# Minibinder variants against a Bacteroidota four helix bundle protein

The site on this four helix bundle protein from Bacteroidota posed a mixed chemical problem. Its helices presented aromatic and aliphatic side chains beside small polar ones, with lysines and arginines around them, so a binder had to cover greasy surface close to groups that prefer water. Variants of a 92-residue minibinder were compared at this site. All structures and binding effects here came from model predictions, and experiments might show otherwise.

Target sequence: MKNQIINRTKVFALNCWKFCFKIPKSREYNAYVNQLIRSSSSVGANYRASQRAKSTADFINILKIVEEEIDESIYWLEIFEEILPEYKEEVEILKKEASELLAIMVSSINTTKRNQLKQKVK

Starting binder: MTDLERLEQLWEEMGDESMAFDRNFDEVAAIGLEVLDQLEAEGIDPDTPEGEEKADRLLEQRLRERLPDLSELVVEHMVVFMRIMRRFFRRR

The predicted pose of the binder on its target:
């Protein structure tokens, strides 16, 4: 079975894109839309790449990138929640998934570090 | 099939190639702006069917010239993505 998180991070990016494409056309929002699209796409792409990491250290480093991009996605979603309150419910759904994915990344990094320490007897 | 449905399909099919989209996002956006500038200089409205089609062709051509290692799948994804972006982010 494919990694469930690979699918969730991919779908997260798609859902963020769909949200961005619904936003009213405005020069004011364009920069924020571009940032959310970039950061959410990076979540999906980097999590998938982590599954083919060359080493444990590489895996942890890639997951930290995913963590940073999830956190950035949450930041832009919070801005949209503030400036487009009519989208509040959709933004809250996206933020909830992002927060769950963030927790999974943190947990995966911590578990991997603990297993790495057990293998490194120094 | 709608452009959004096609975008979703391409994203799924790309798998590991999605990193090419991530790595090249800024350059693809820049090329997209260059295409819009060219249409404006030629007096072509990108919101017409003819202008949209020309924007797609110019974008694909420039992507193949500047990023020749991209697969056809990734190039198609970028063209569809930028078409949606143009409809959303109007140029003046």
């Amino acid at each position: 079975m494919k990694n469930q998180i690979i699918n969730r991070t991919k779908v997260f990016a798609l859902n963020c894109w769909k949200f961005c494409f619904k936003i009213p056309k405005s020069r004011e929002y364009n920069a924020y839309v571009n940032q959310l699209i970039r950061s959410s796409s990076s979540v999906g792409a980097n999590y998938r790449a982590s599954q083919r990491a060359k080493s444990t250290a590489d895996f942890i480093n890639i997951l930290k990138i995913v963590e940073e991009e999830i956190d950035e996605s949450i930041y832009w979603l919070e801005i949209f929640e503030e400036i487009l309150p009519e989208y509040k419910e959709e933004v809250e759904i996206l933020k909830k998934e992002a927060s769950e994915l963030l927790a999974i990344m943190v947990s995966s990094i911590n578990t991997t570090k603990r297993n790495q320490l057990k293998q490194k007897v120094k | 099939m709608t452009d959004l449905e096609r975008l979703e399909q391409l994203w799924e099919e790309m798998g590991d190639e999605s990193m090419a989209f991530d790595r090249n996002f800024d350059e693809v956006a820049a090329i997209g702006l260059e295409v819009l500038d060219q249409l404006e200089a030629e007096g072509i409205d990108p919101d017409t069917p003819e202008g949209e089609e020309k924007a797609d062709r110019l974008l694909e051509q420039r992507l193949r010239e500047r990023l020749p290692d991209l697969s056809e799948l990734v190039v198609e994804h970028m063209v569809v993505f930028m078409r949606i972006m143009r409809r959303f982010f109007r140029r003046r």

Each mutant was made from, and compared with, the best design at that point, called the reference. All changes were in the binder.

## Helices 2 and 4 at the hydrophobic face

F25→N in helix 2 was predicted to weaken binding. The phenylalanine had rested against target I37 and R38. The mutant could not be placed reliably on the target, so the loss of nonpolar cover for I37 was only a plausible cause.

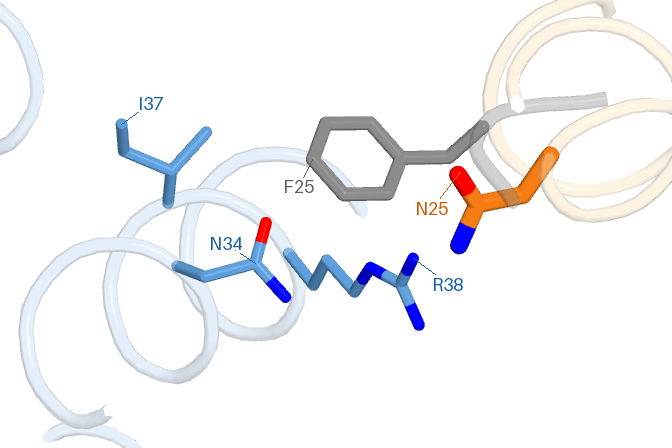
F25→N, with the old side chain in gray, the new one in orange, and target N34, I37 and R38 in blue. Each close-up shows one of several predicted models, with close polar atoms joined by dashes; the description keeps to bonds found in a majority of the models.

F88→H in helix 4 gave what was expected to be a far better binder. Phenylalanine had touched target F21, I23 and V33, whereas histidine stayed against F21 and hydrogen-bonded to its backbone. A side chain able to pair with that backbone may have suited this spot, though contacts also shifted at binder D16, F25 and F89. This mutant became the reference.

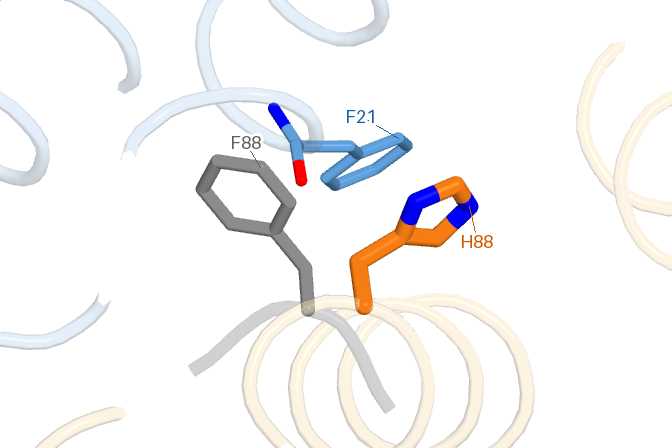
F88→H beside target F21, with the old binder laid onto the new pose.

With I84→A in helix 4, the modelled association deteriorated sharply. Isoleucine had leaned on the ring of target F21, which alanine was probably too short to reach, but there was no dependable pose to confirm this.

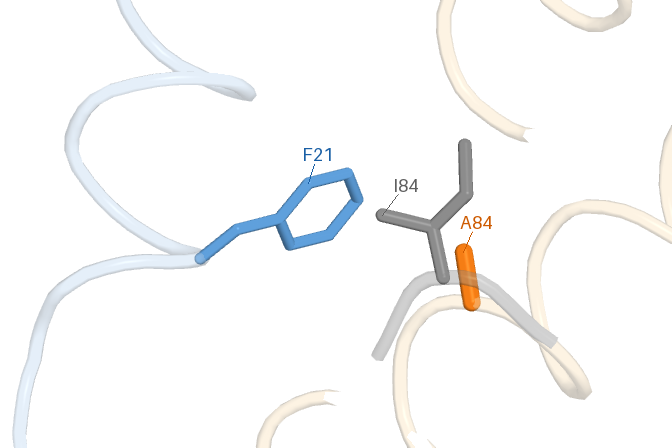
I84→A beside target F21.

Once D22→V was made in helix 2, the binder was predicted to grip far more tightly than the reference. Aspartate had hydrogen-bonded to target S42. Valine gave up that bond and sat against both S41 and S42, while binder D16 regained packing against target R52. Stripping water from a carboxylate is costly, and the bond to serine may not have repaid it. The new reference carried F88→H + D22→V.

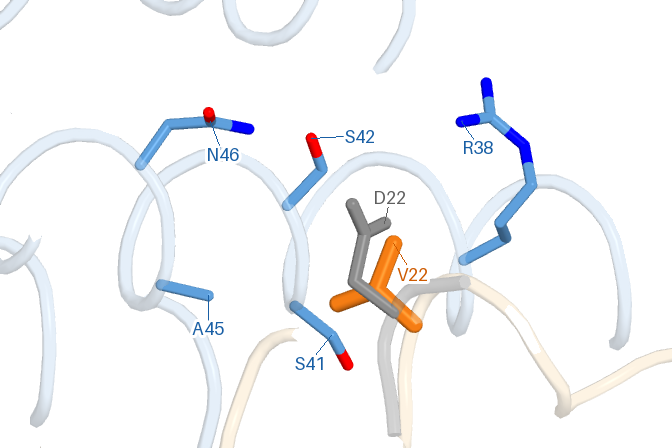
D22→V among target R38, S41, S42, A45 and N46.

V22→L was computed to be highly detrimental to binding. Leucine kept target S42 but reached R38 instead of S41, and binder F21 lost contact with target I37. Since both side chains are nonpolar, the difference probably lay in the fit of the compact valine.

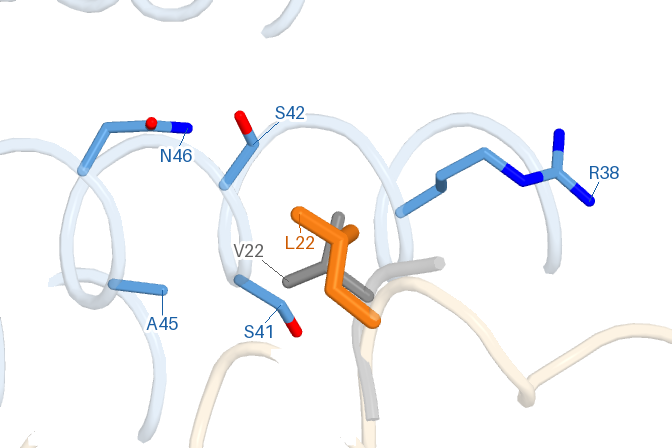
V22→L among target R38, S41, S42, A45 and N46.

## Aromatic side chains around target W17, I37 and S41

F21→I in the binder's helix 2 weakened predicted binding. The ring had lain across target I37 and S41, while isoleucine found no lasting contact, suggesting that this position needed reach as well as nonpolar character.

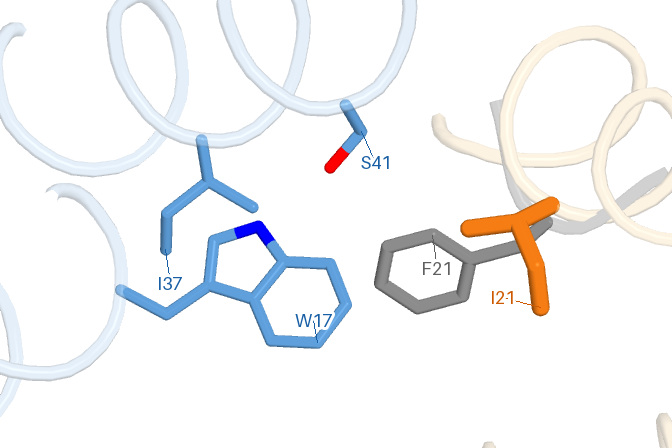
Binder F21→I near target W17, I37 and S41.

W11→M in helix 1 made a much worse binder in the predictions. Tryptophan had spanned target K10, A13, L14, W17 and S41. Methionine let go of A13 and S41, and binder F21 again left target I37. A thin, flexible chain apparently could not fill the space of the broad indole.

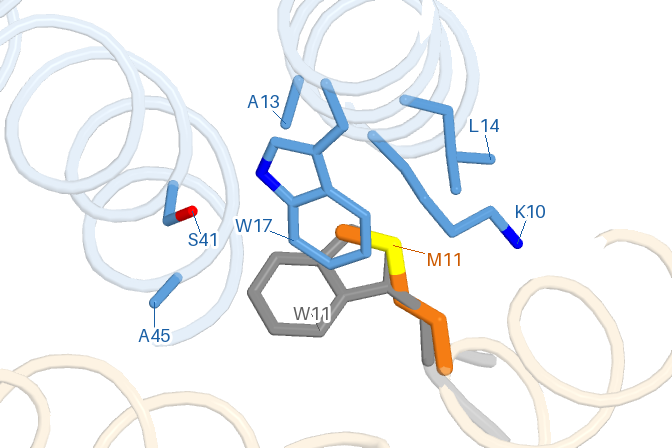
W11→M with target K10, A13, L14, W17 and S41.

With F81→V in helix 4, the computed association fell off steeply. Phenylalanine had bridged target W17, F21 and I37, and valine held on to none of them. Binder F21 and M85 also lost contacts, so the ring may have supported its neighbours too.

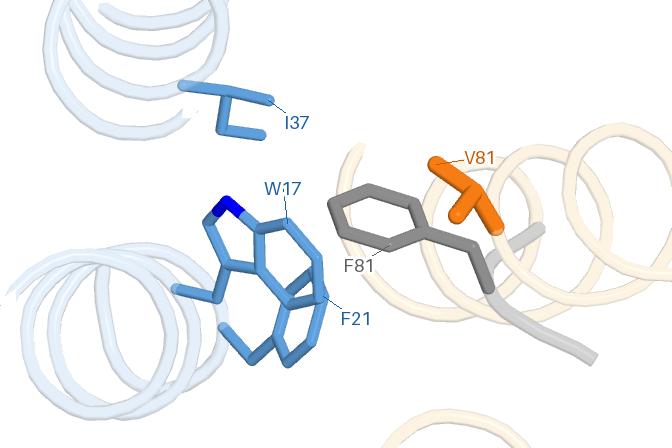
F81→V facing target W17, F21 and I37.

## The polar rim

Once E8→R was made in helix 1, the binder was expected to hold the target more loosely. Both residues touched target L14, but arginine put a positive charge near target K18, and binder W11 slipped off L14. Repulsion was a likely contributor.

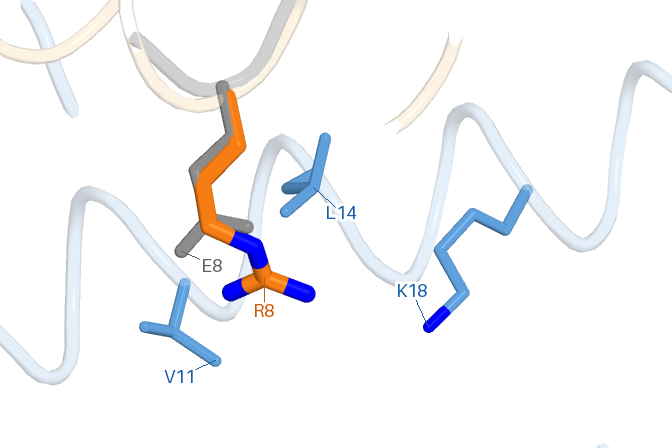
E8→R near target V11, L14 and K18.

D16→P in helix 2 was predicted to be neutral for binding. Proline stayed against target R52 without aspartate's salt bridge, which suggested that the charge pair was dispensable. The reference kept D16.

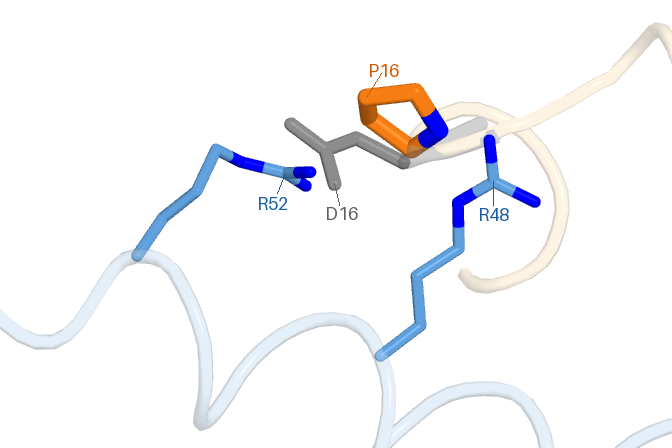
D16→P beside target R48 and R52.

H88→Q left modelled binding about as it was. In the current reference, histidine touched target F21 without showing its earlier hydrogen bond. Glutamine made both the contact and the backbone bond, consistent with a position that suited polar groups and needed no ring. H88 was retained.

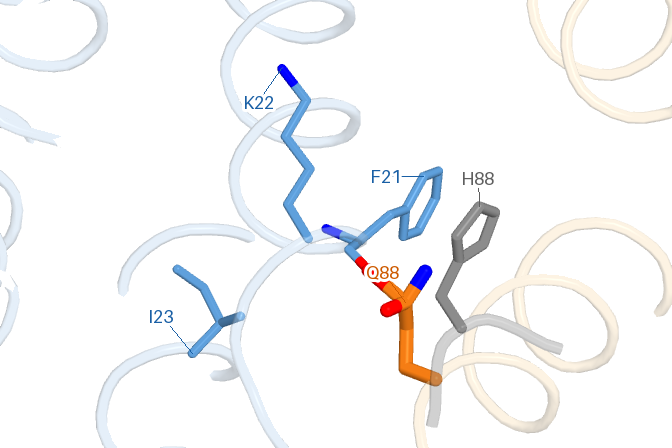
H88→Q with target F21, K22 and I23.

E8→V produced a far worse predicted binder. Valine still touched target L14, and binder D16 lost its packing on target R52, which hardly explained so large a drop. Valine's poor helix propensity may have added to the loss of a negative charge near target K18.

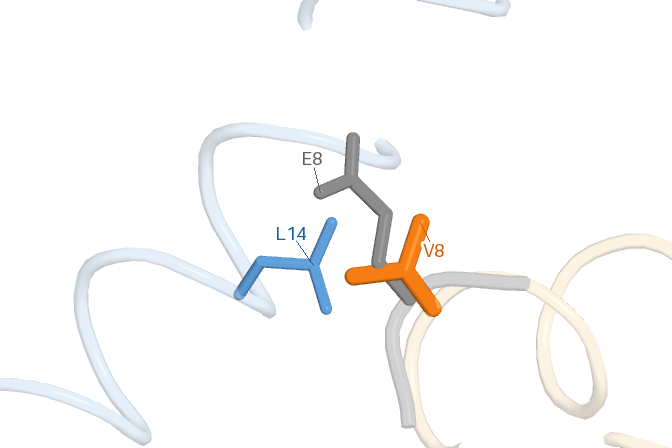
E8→V beside target L14.

## Helices 1 and 2 near target K10 and R38

With W11→H, the association seemed to deteriorate in the model. Histidine kept target K10 and W17 and hydrogen-bonded to the K10 backbone, but no longer reached A13, L14 or S41. As with methionine, reduced coverage was the probable cost.

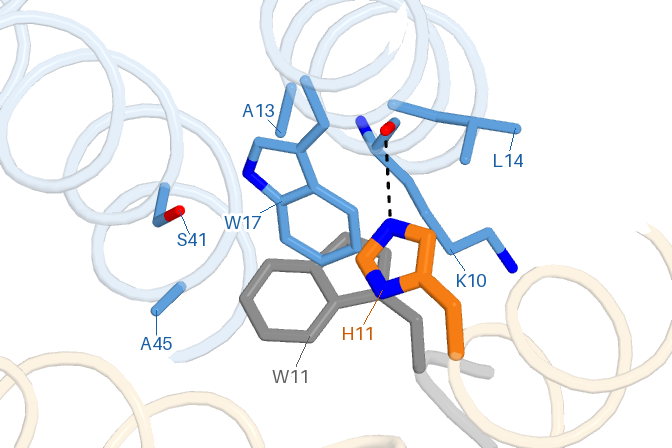
W11→H with target K10, A13, L14, W17 and S41.

Once F25→D was made, the predicted grip was far looser than that of the reference. Aspartate formed a salt bridge with target R38 but abandoned the ring's contacts with N34 and I37. Together with the asparagine mutant, this suggested that small polar groups could not replace nonpolar packing here.

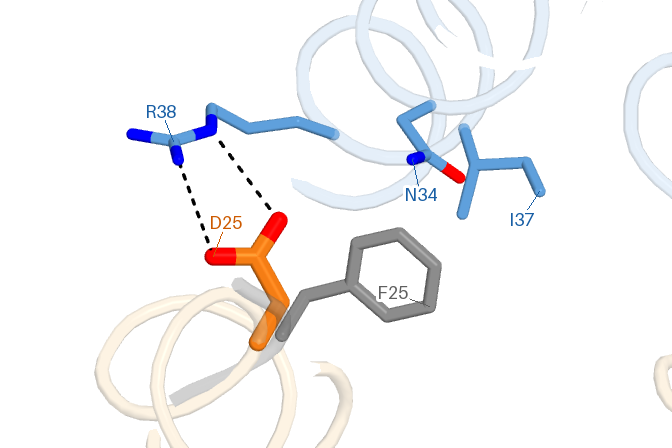
F25→D near target N34, I37 and R38.

E12→M in helix 1 was likely neutral for computed binding. Methionine traded a salt bridge with target K10 for packing against N7 and K10. Backbone hydrogen bonds appeared from binder W11 and M14 to K10, while binder F21 lost target I37, so gains and losses may have cancelled. The reference kept E12.

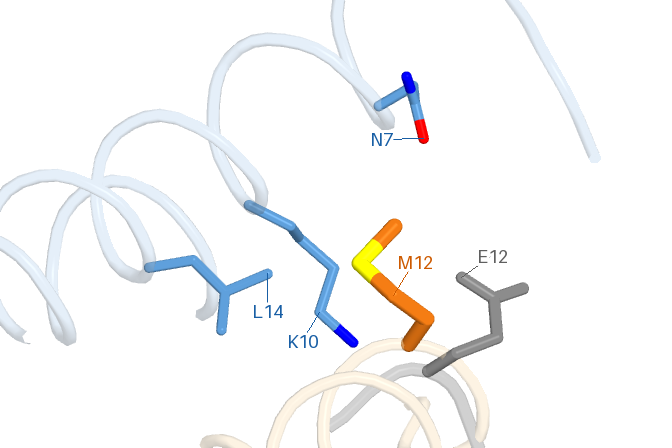
E12→M with target N7, K10 and L14.

## Around target F21, and the binder's C-terminal loop

L4→R in helix 1 was predicted to weaken binding greatly. Leucine had rested on target F21, whereas arginine made no persistent contact. The charged side chain presumably favored water and left part of that ring uncovered.

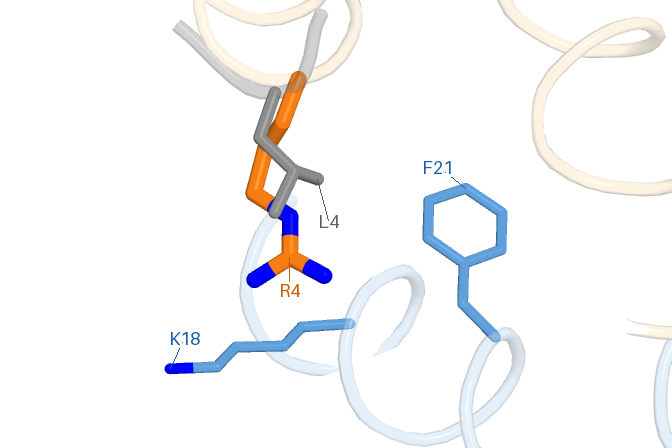
L4→R near target K18 and F21.

L7→Y, a helical turn further along, was modelled as a worse binder. Leucine had touched target W17 and F21, but tyrosine kept only W17 and the binder shifted on the target. Binder W11 lost target W17 and binder F81 lost target F21, as if the larger ring had crowded the interface.

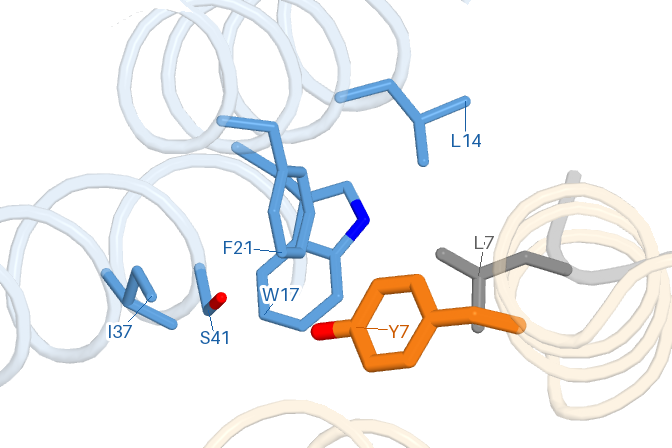
L7→Y among target L14, W17, F21, I37 and S41.

With R90→E in the C-terminal loop, the predicted association seemed to hold. Neither residue engaged the target consistently, which probably explained why reversing the charge mattered so little. The change was not carried forward.

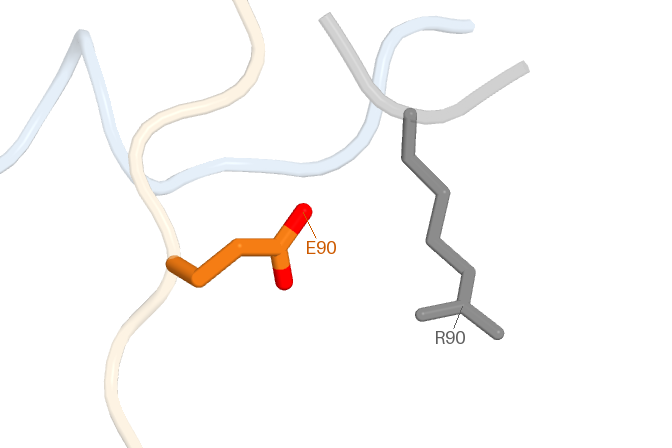
R90→E, with the old binder laid onto the new pose and no target residue close enough to draw.

Once F81→L was made, the binder was computed to grip more loosely. Leucine reached target F21 but missed W17 and I37, and binder F21 also lost I37. This partial coverage fitted a penalty milder than that of valine.

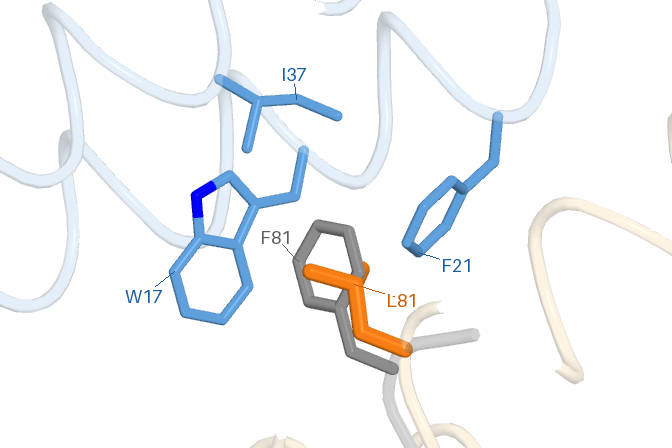
F81→L facing target W17, F21 and I37.

## The whole interface

The best design overall was F88→H + D22→V. It was predicted to bind far better than the starting binder, and its interface was modelled with confidence.

Final binder: MTDLERLEQLWEEMGDESMAFVRNFDEVAAIGLEVLDQLEAEGIDPDTPEGEEKADRLLEQRLRERLPDLSELVVEHMVVFMRIMRRHFRRR

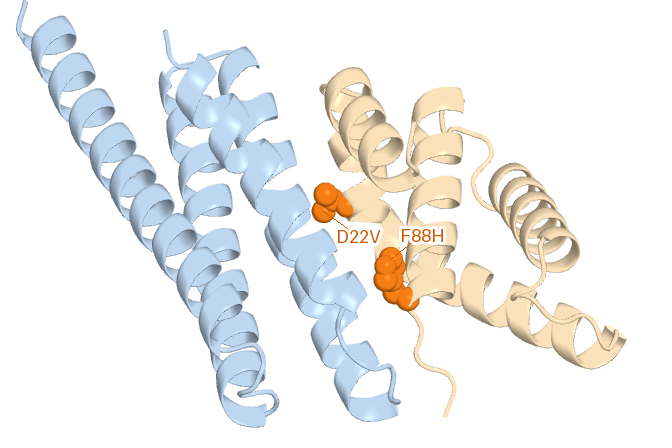
The final complex, with the target in pale blue, the binder in pale orange, and the changed side chains V22 and H88 as orange spheres.

The predictions favored close nonpolar cover of target W17, F21 and I37 and the surface beside them. On the binder, that meant large aromatics at W11, F21, F25 and F81, with aliphatic side chains at L4, L7 and I84. They also favored a compact valine at binder position 22 over target S41 and S42, histidine or glutamine at 88 beside the backbone of target F21, and glutamate at 8 near target K18. Binder positions 12, 16 and 90 each tolerated the one change tried, even where it removed a salt bridge.

The changes to avoid, by these predictions, were shrinking the aromatics at 11, 21, 25 and 81 or the isoleucine at 84, adding bulk at 7 or 22, placing charge at 4, 22 or 25, and putting arginine or valine at 8. At positions 11 and 25, a new hydrogen bond or salt bridge did not make up for lost packing.